# Substitutions in a minibinder against a Bacillales RNA polymerase sigma subunit

The target was RNA polymerase subunit sigma from Bacillales.

Target sequence: MSIAVEVLKSNYEGKEGSFIYSLHEECKFNKSAFWDYYNSIVDLTNETLLQDSLDQELSLMLSTTYVFIMRSLLWHFHPKDMYKVKGVPKNKLNLYIERLEIAYLGYFKGEVFKEELHDENLINPKYK

Starting binder sequence: MSELEAIVLIRLLGRKLQKVYGSGKGVDLEKIELSDSNRKALKLFVKEVKENGAEKTVAALQTGSISAEQNEAATSLATDEEFKKVVRSL

Backbone model:
């Protein structure tokens, strides 16, 4: 099992240290955990580039965690909901969301999006 | 052409136009050094993004609800390094 699969599964299970755990249990936008999750999707895409089909169980884990993250942010901004997330990057949130969207779509398309093509106002710490 | 590259580029164009327009600086698209086809494509997307916003433009691209002219322009832009440099420099 690759490191990328381990990180994705940790998020799917909501284990401590995952981005899902940060959102659900800590009500916090943990940027380090965000990048671990993001990088796991990009790495998984790289590991599956030559495959004719994608693993249904991995695809379910990716889809479920992606939906959870978007739903959590939706509830955070809901004016009557008690759920609030500390540290949401207000000025750059759109760039974080774009990162997740591009990585998500890239997995299903079999396309690794080049880091240098992303908006330079949000830099993946992996490539500093 | 990659659809993902087009999406990111159109959104970047939208953010750059908002910054340039908000500063009062403006940009003369006729003075930018581009091929005729890339200048036509730039003008098309600048018009579309200014009129409808980047997200509506992206949504139309993703759903295939764009004109043949828009699709041709998106295809030519996504891999053109000179066009990408122009958008980034705005």
């Amino acid at each position: 099992m690759s490191i990328a699969v381990e990180v994705l599964k940790s998020n799917y299970e909501g284990k401590e240290g995952s981005f899902i755990y940060s959102l659900h249990e800590e009500c916090k936008f943990n940027k380090s955990a965000f990048w671990d999750y993001y990088n796991s999707i990009v790495d998984l895409t790289n590991e599956t580039l030559l495959q004719d089909s994608l693993d249904q169980e991995l695809s379910l884990m990716l889809s479920t965690t992606y939906v959870f993250i978007m739903r959590s942010l939706l509830w955070h901004f809901h004016p009557k909901d008690m759920y609030k997330v500390k540290g949401v990057p207000k000025n750059k949130l759109n760039l974080y969301i774009e990162r997740l969207e591009i990585a998500y779509l890239g997995y299903f398309k079999g396309e690794v999006f080049k880091e240098e093509l992303h908006d330079e106002n949000l830099i993946n710490p992996k490539y500093k | 052409m990659s659809e993902l590259e087009a999406i990111v580029l159109i959104r970047l164009l939208g953010r750059k136009l908002q910054k340039v327009y908000g500063s009062g600086k403006g940009v003369d698209l006729e003075k930018i050094e581009l091929s005729d086809s890339n200048r036509k494509a730039l003008k098309l997307f600048v018009k579309e993004v200014k009129e409808n916003g980047a997200e509506k433009t992206v949504a139309a691209l993703q759903t295939g609800s764009i004109s043949a002219e828009q699709n041709e322009a998106a295809t030519s832009l996504a891999t053109d390094e000179e066009f990408k440099k122009v958008v980034r420099s705005l």

All structures and outcomes were computational predictions, with nothing measured in a laboratory.

## 1. Val8→Leu

Val8, in the binder's first helix, rested against target Ile102 and Phe113. Changing it to leucine was predicted to be harmful, so the starting design remained the parent sequence. Leu8 kept Ile102 but touched target Glu98 in place of Phe113, suggesting that the longer side chain fitted this hydrophobic patch less well.

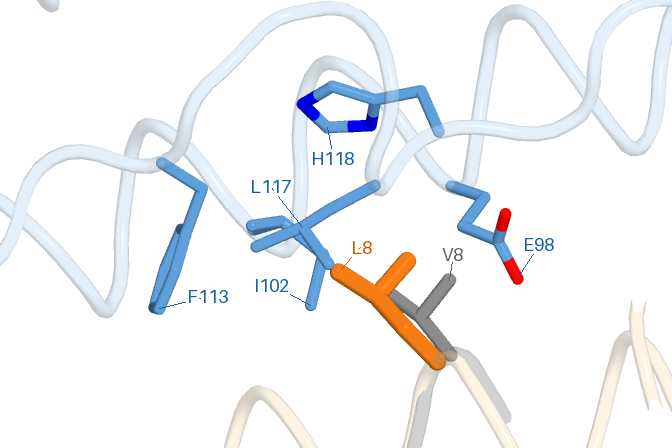
Val8→Leu, with the old side chain in gray, the new one in orange, and target residues including Glu98, Ile102 and Phe113 in blue. Throughout, dashed lines are the polar contacts of just the one model drawn; the text counts only contacts that most of the models share.

## 2. Arg15→Lys

Binder Arg15, in helix 1, lay against target Leu95 and Asp119 and formed salt bridges with Glu98 and Asp119. The lysine mutant was predicted to bind far more weakly and was dropped. It could not be placed reliably on the target. Positive charge alone appeared insufficient, perhaps because arginine's broad guanidinium group can bridge two carboxylates more readily.

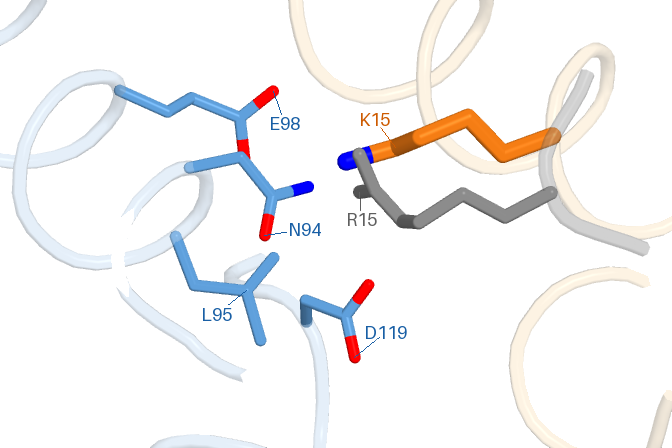
Arg15→Lys beside target Leu95, Glu98 and Asp119.

## 3. Glu3→Asp + Val8→His + Arg88→Phe

In the parent sequence, Glu3 paired with target Lys109, Val8 touched Ile102 and Phe113, and Arg88 in helix 5 hydrogen-bonded to the target backbone at Glu116 and Leu117. Together, the changes were expected to reduce affinity greatly and were not kept. No dependable binding mode emerged. A shorter acid, a polar ring in a hydrophobic patch and the removal of hydrogen-bond donors could each have contributed.

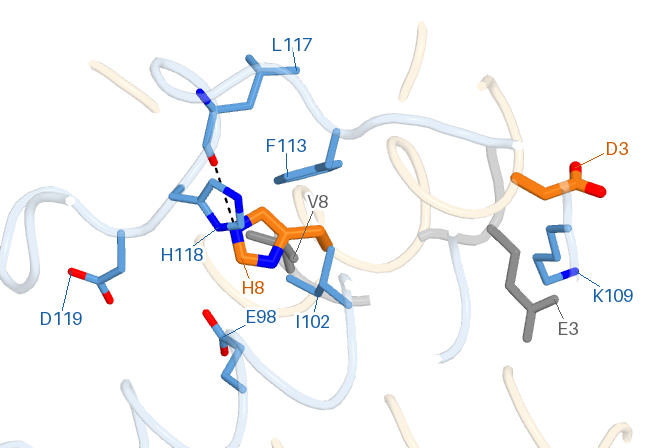
Val8→His and Glu3→Asp with target Ile102, Lys109 and Phe113.

## 4. Ser2→His + Glu3→Gln + Arg11→Lys

Binder Ser2, in the N-terminal loop, hydrogen-bonded to target Glu111, while Glu3 paired with Lys109 and Arg11 with Glu98 and Glu101. Much weaker binding was predicted, and the mutant was set aside. Its position on the target was uncertain. Weakened salt bridges were a plausible cause, although no single change could be blamed.

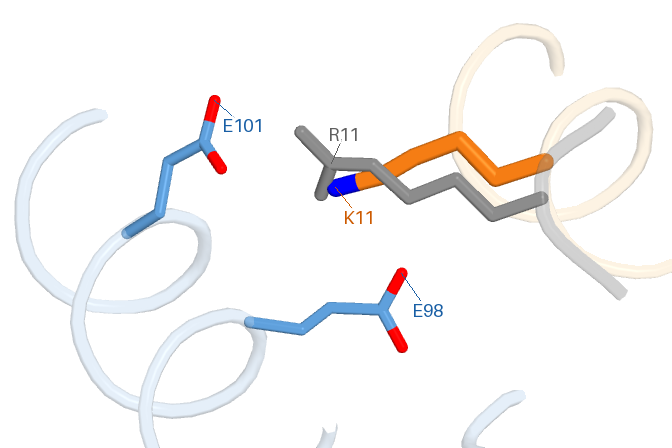
Arg11→Lys, overlaid on the earlier design's pose, with target Glu98 and Glu101.

## 5. Leu4→Asp + Arg11→His + Lys84→Trp

Binder Leu4, in helix 1, nestled among target Ile102, Leu105, Lys109, Glu111 and Phe113. Arg11 bridged target Glu98 and Glu101, whereas Lys84 in helix 5 had no lasting contact. The combination was predicted to be very harmful and was discarded. No reliable complex formed, possibly because aspartate brought charge into a largely hydrophobic pocket and the mostly neutral histidine replaced arginine poorly.

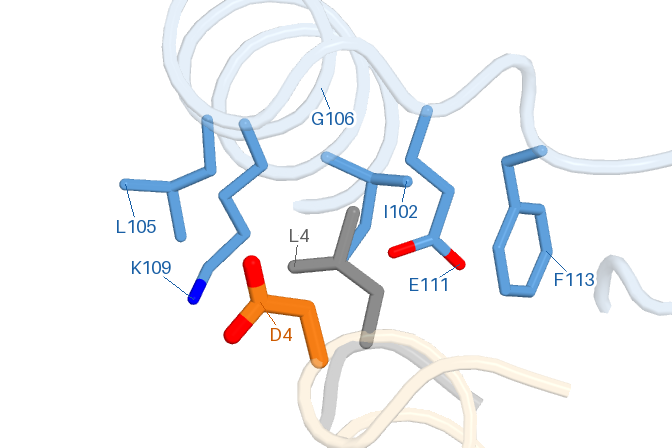
Leu4→Asp, overlaid on the earlier design's pose, with target Ile102, Leu105 and Phe113.

## 6. Leu12→Val

Leu12, in binder helix 1, leaned on target Asp119. Valine was expected to enhance affinity, and this mutant became the parent sequence. Val12 touched the same residue, so its contacts did not explain the gain. A smaller side chain may have sat more comfortably beside the aspartate.

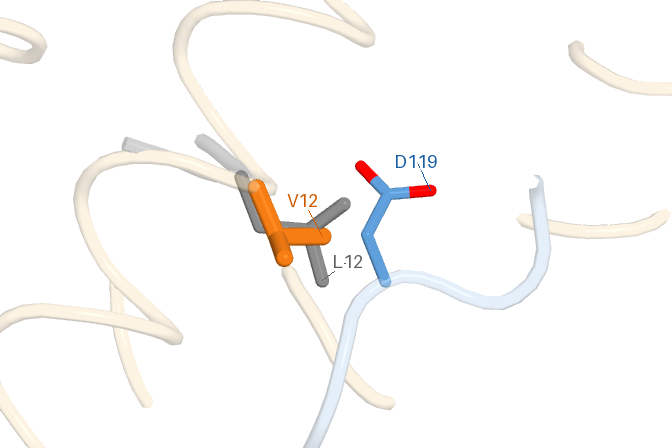
Leu12→Val next to target Asp119.

## 7. Ser2→Lys + Leu4→Asp + Lys84→His

In the new parent sequence, Ser2 bonded to target Glu111, Leu4 contacted Leu105, Lys109, Glu111 and Phe113, and Lys84 grazed Glu120. This mutant was predicted to bind much more weakly and was not retained. Its binding mode was unresolved. It shared Leu4→Asp with mutant 5, which cast suspicion on a charge in that pocket without isolating its effect.

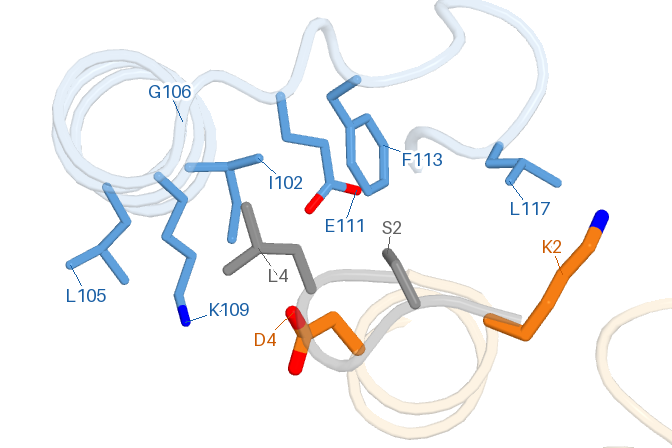
Leu4→Asp and Ser2→Lys, overlaid on the earlier design's pose, with target Leu105, Glu111 and Phe113.

## 8. Glu30→Ser

Glu30 sat in a binder loop with no persistent target contact. Serine was predicted to be very harmful, so glutamate stayed. Ser30 also made no stable contact, but the salt bridge that binder Arg88 now made with target Glu120 in the parent sequence was lost. The effect was probably indirect, perhaps through the binder's shape.

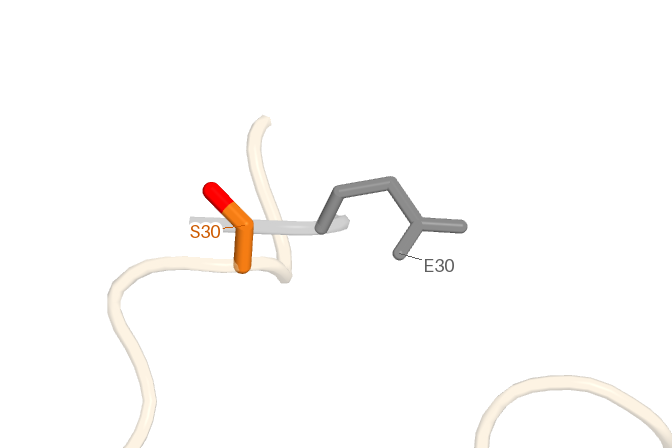
Glu30→Ser, with the old binder overlaid on the new pose and no target residue near enough to draw.

## 9. Lys16→Phe

Binder Lys16, in helix 1, only brushed target Glu120. Phenylalanine was expected to reduce affinity sharply and was rejected. Phe16 found no lasting partner, binder Val12 lost target Asp119, and binder Leu4 gained Ile102. Removing a positive charge near an acidic stretch of the target may have shifted the helix.

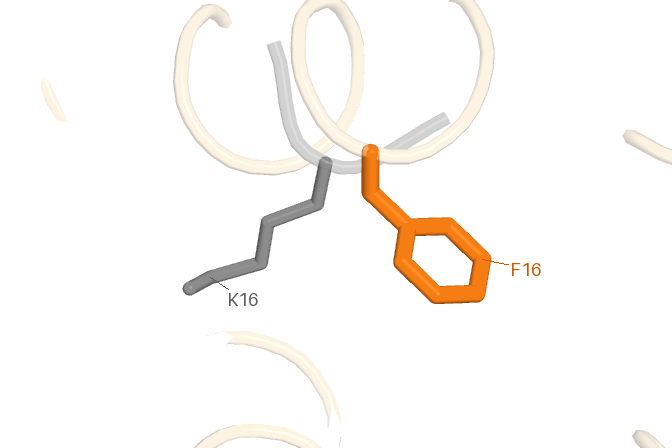
Lys16→Phe, with the old binder overlaid on the new pose and no target residue within drawing range.

## 10. Ser2→Arg

This change affected only binder Ser2, the hydrogen-bond partner of target Glu111. Far weaker binding was predicted, and serine was retained. The mutant had no well-defined placement. Although arginine could in principle pair with glutamate, the site may have favored a small hydrogen-bond donor.

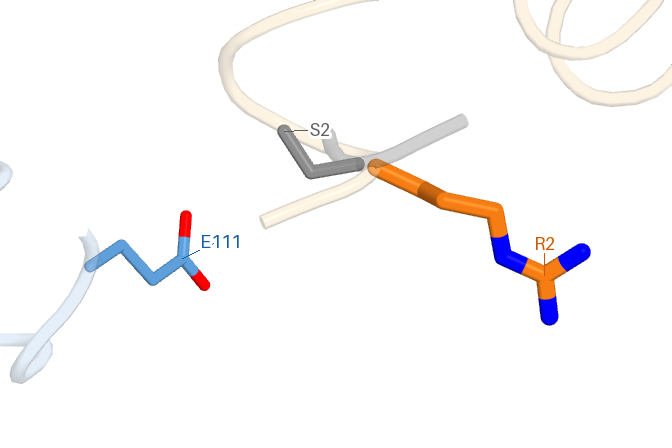
Ser2→Arg beside target Glu111.

## 11. Leu4→Phe

Binder Leu4 occupied the pocket lined by target Leu105, Lys109, Glu111 and Phe113. Phenylalanine was predicted to be highly harmful and was not adopted. The complex could not be modelled with confidence. The ring preserved hydrophobicity but was probably too bulky or rigid.

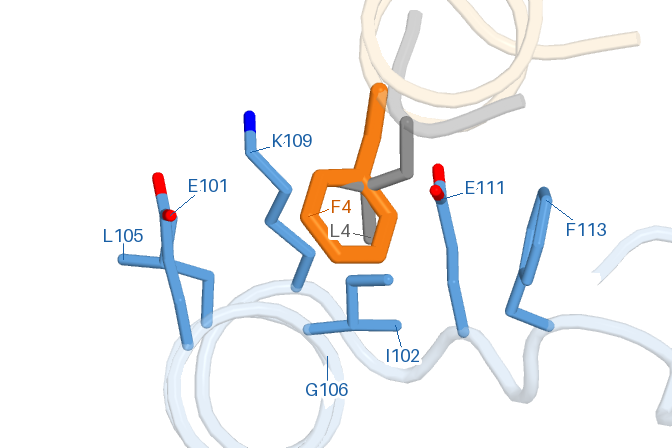
Leu4→Phe among target Leu105, Gly106, Lys109 and Phe113.

## 12. Val8→Ile + Val12→Arg + Arg39→Lys

Binder Val8 touched target Ile102 and Phe113, Val12 touched Asp119, and Arg39 in helix 2 had no regular partner on the target. A large loss of affinity was expected, and the parent sequence stood. No trustworthy arrangement was found. Larger side chains at positions 8 and 12 may have crowded the interface, but the changes were not separated.

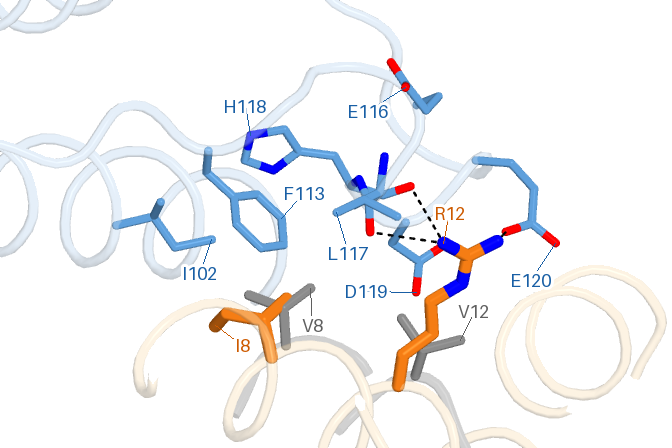
Val8→Ile and Val12→Arg with target Ile102, Phe113 and Asp119.

## 13. Leu4→Val

Here a smaller hydrophobic residue replaced binder Leu4, which had contacted target Leu105, Lys109, Glu111 and Phe113. The mutant was predicted to bind far more weakly and was dropped. Its docking was uncertain. Valine may have been too short, which together with the phenylalanine result suggested a pocket selective for leucine's size and shape.

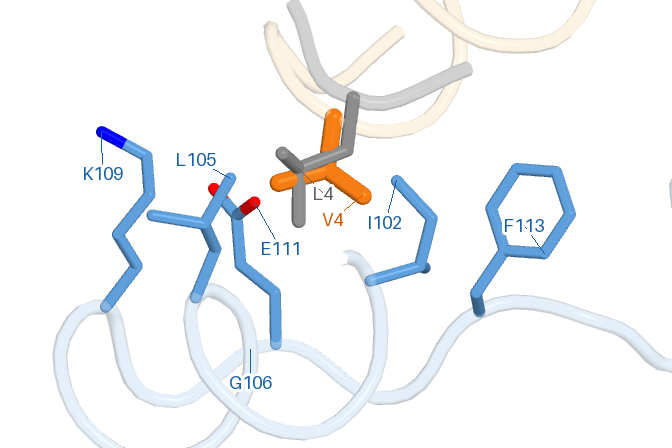
Leu4→Val among target Leu105, Lys109, Glu111 and Phe113.

## 14. Val8→Tyr + Arg15→Lys + Arg88→Thr

Binder Val8 lay on target Ile102 and Phe113, Arg15 bridged Glu98 and Asp119, and Arg88 paired with Glu120. These changes were expected to reduce affinity severely and were discarded. No credible complex was obtained. Arg15→Lys could have sufficed, given mutant 2, leaving the effects of the other changes unknown.

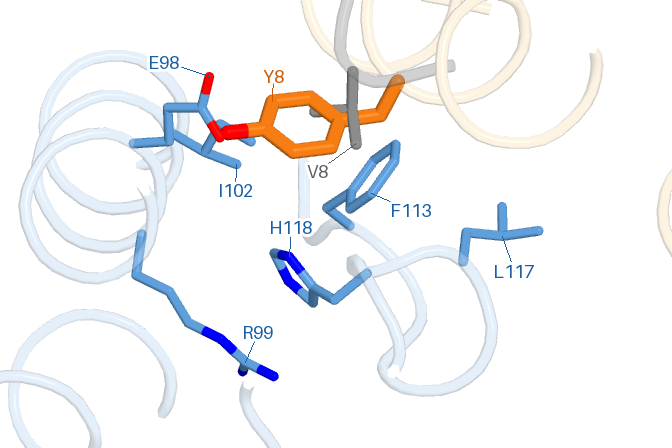
Val8→Tyr with target Glu98, Ile102 and Phe113.

## 15. Arg15→His

Histidine replaced the binder arginine that engaged target Leu95, Glu98 and Asp119. The change was predicted to be very harmful, so Arg15 remained. The mutant lacked a reliable orientation on the target. Short and mostly uncharged, histidine probably could not hold both acids, consistent with the need for arginine suggested by the lysine mutant.

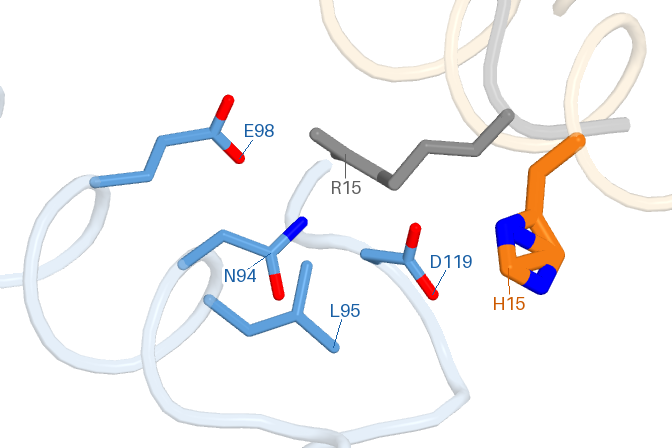
Arg15→His, overlaid on the earlier design's pose, with target Leu95, Glu98 and Asp119.

## 16. Lys56→Glu

Lys56, in binder helix 3, made no sustained contact with the target. The glutamate mutant was predicted to bind more tightly and became the parent sequence, retaining Val12. Glu56 likewise stayed out of contact, so direct interactions did not account for the gain. The charge reversal may have acted within the binder.

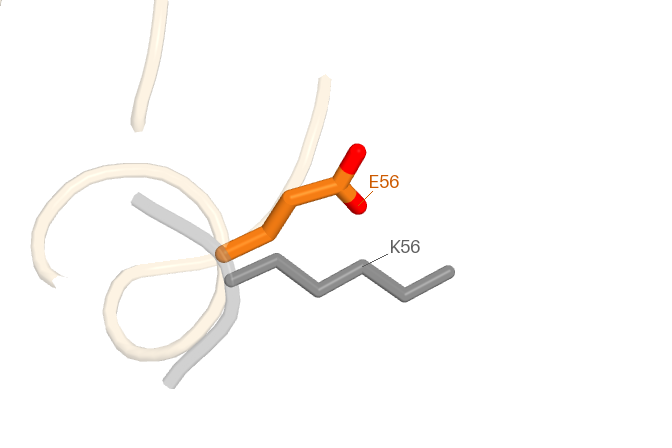
Lys56→Glu, with no target residue close enough to show.

## 17. Glu5→Phe + Leu9→Phe + Lys84→Arg

Binder Glu5, in helix 1, rested on target Phe113 and Leu117 and paired with Lys114, although it lay near the like-charged Glu111. Leu9 and Lys84 lightly touched target Leu117 and Glu120, respectively. Much weaker binding was predicted, and the changes were not carried forward. The binding geometry was unresolved. Aromatic crowding or loss of the salt bridge may have outweighed any relief of repulsion.

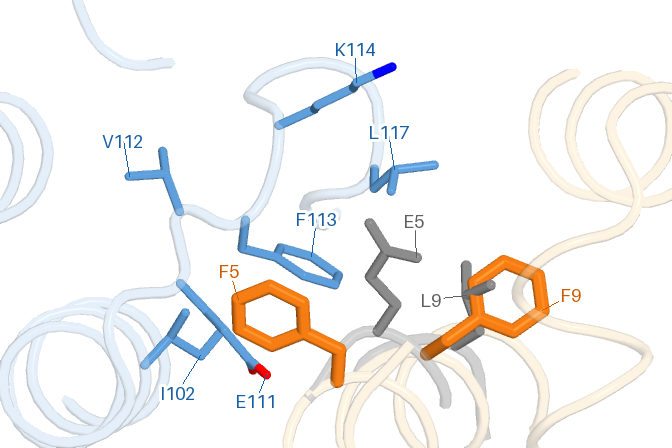
Glu5→Phe and Leu9→Phe with target Glu111, Phe113, Lys114 and Leu117.

## 18. Ile10→Lys + Gly24→Ser + Glu48→Ala

Binder Ile10 in helix 1, Gly24 in a loop and Glu48 in helix 2 all lacked stable target contacts. The combination was predicted to be helpful and was kept. None of the new residues engaged the target steadily either. An effect on the binder's fold or surface was possible, but no individual change could be credited.

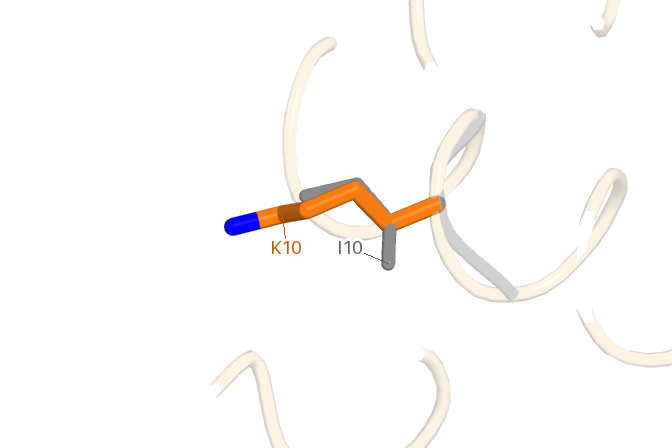
Ile10→Lys, with no target residue near enough to appear.

## Final design and predicted preferences

Mutant 18 was the best design overall. It carried Ile10→Lys + Leu12→Val + Gly24→Ser + Glu48→Ala + Lys56→Glu, had a confidently modelled interface, and was predicted to bind far more tightly than the starting design.

Final binder sequence: MSELEAIVLKRVLGRKLQKVYGSSKGVDLEKIELSDSNRKALKLFVKAVKENGAEETVAALQTGSISAEQNEAATSLATDEEFKKVVRSL

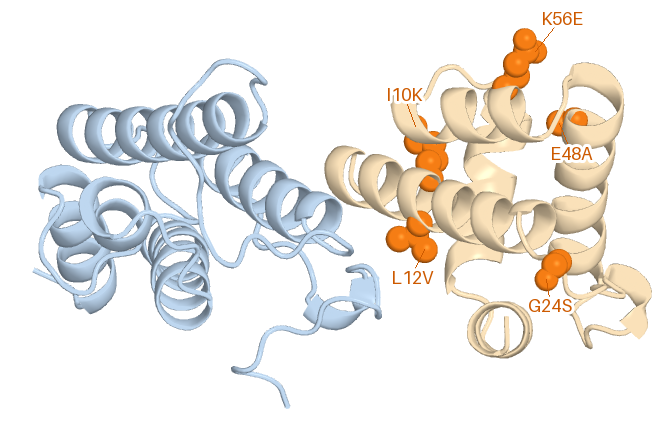
The final complex, with the target in pale blue, the binder in pale orange and side chains that differ from the start as orange spheres.

The predictions favored an interface carried by binder helix 1, with closely fitted aliphatic side chains. Leu4 suited the pocket around target Leu105 and Phe113, Val8 the patch at Ile102 and Phe113, and a compact Val12 the space beside Asp119. Binder Leu9 added contact with target Leu117.

Around these, the predictions favored complementary polar groups, most clearly binder Arg15 for target Glu98 and Asp119, and Ser2 for Glu111. The final model also paired binder Glu3 with target Lys109, Glu5 with Lys114, Arg11 with Glu98 and Glu101, and Arg88 with Glu120, although these positions were never changed alone.

The predictions argued against resizing binder Leu4, enlarging Val8, replacing Arg15 even with lysine, or introducing Arg2, Phe16 or Ser30. Apart from Leu12→Val, the predicted gains came from positions without steady target contact, with the main contacting residues left intact.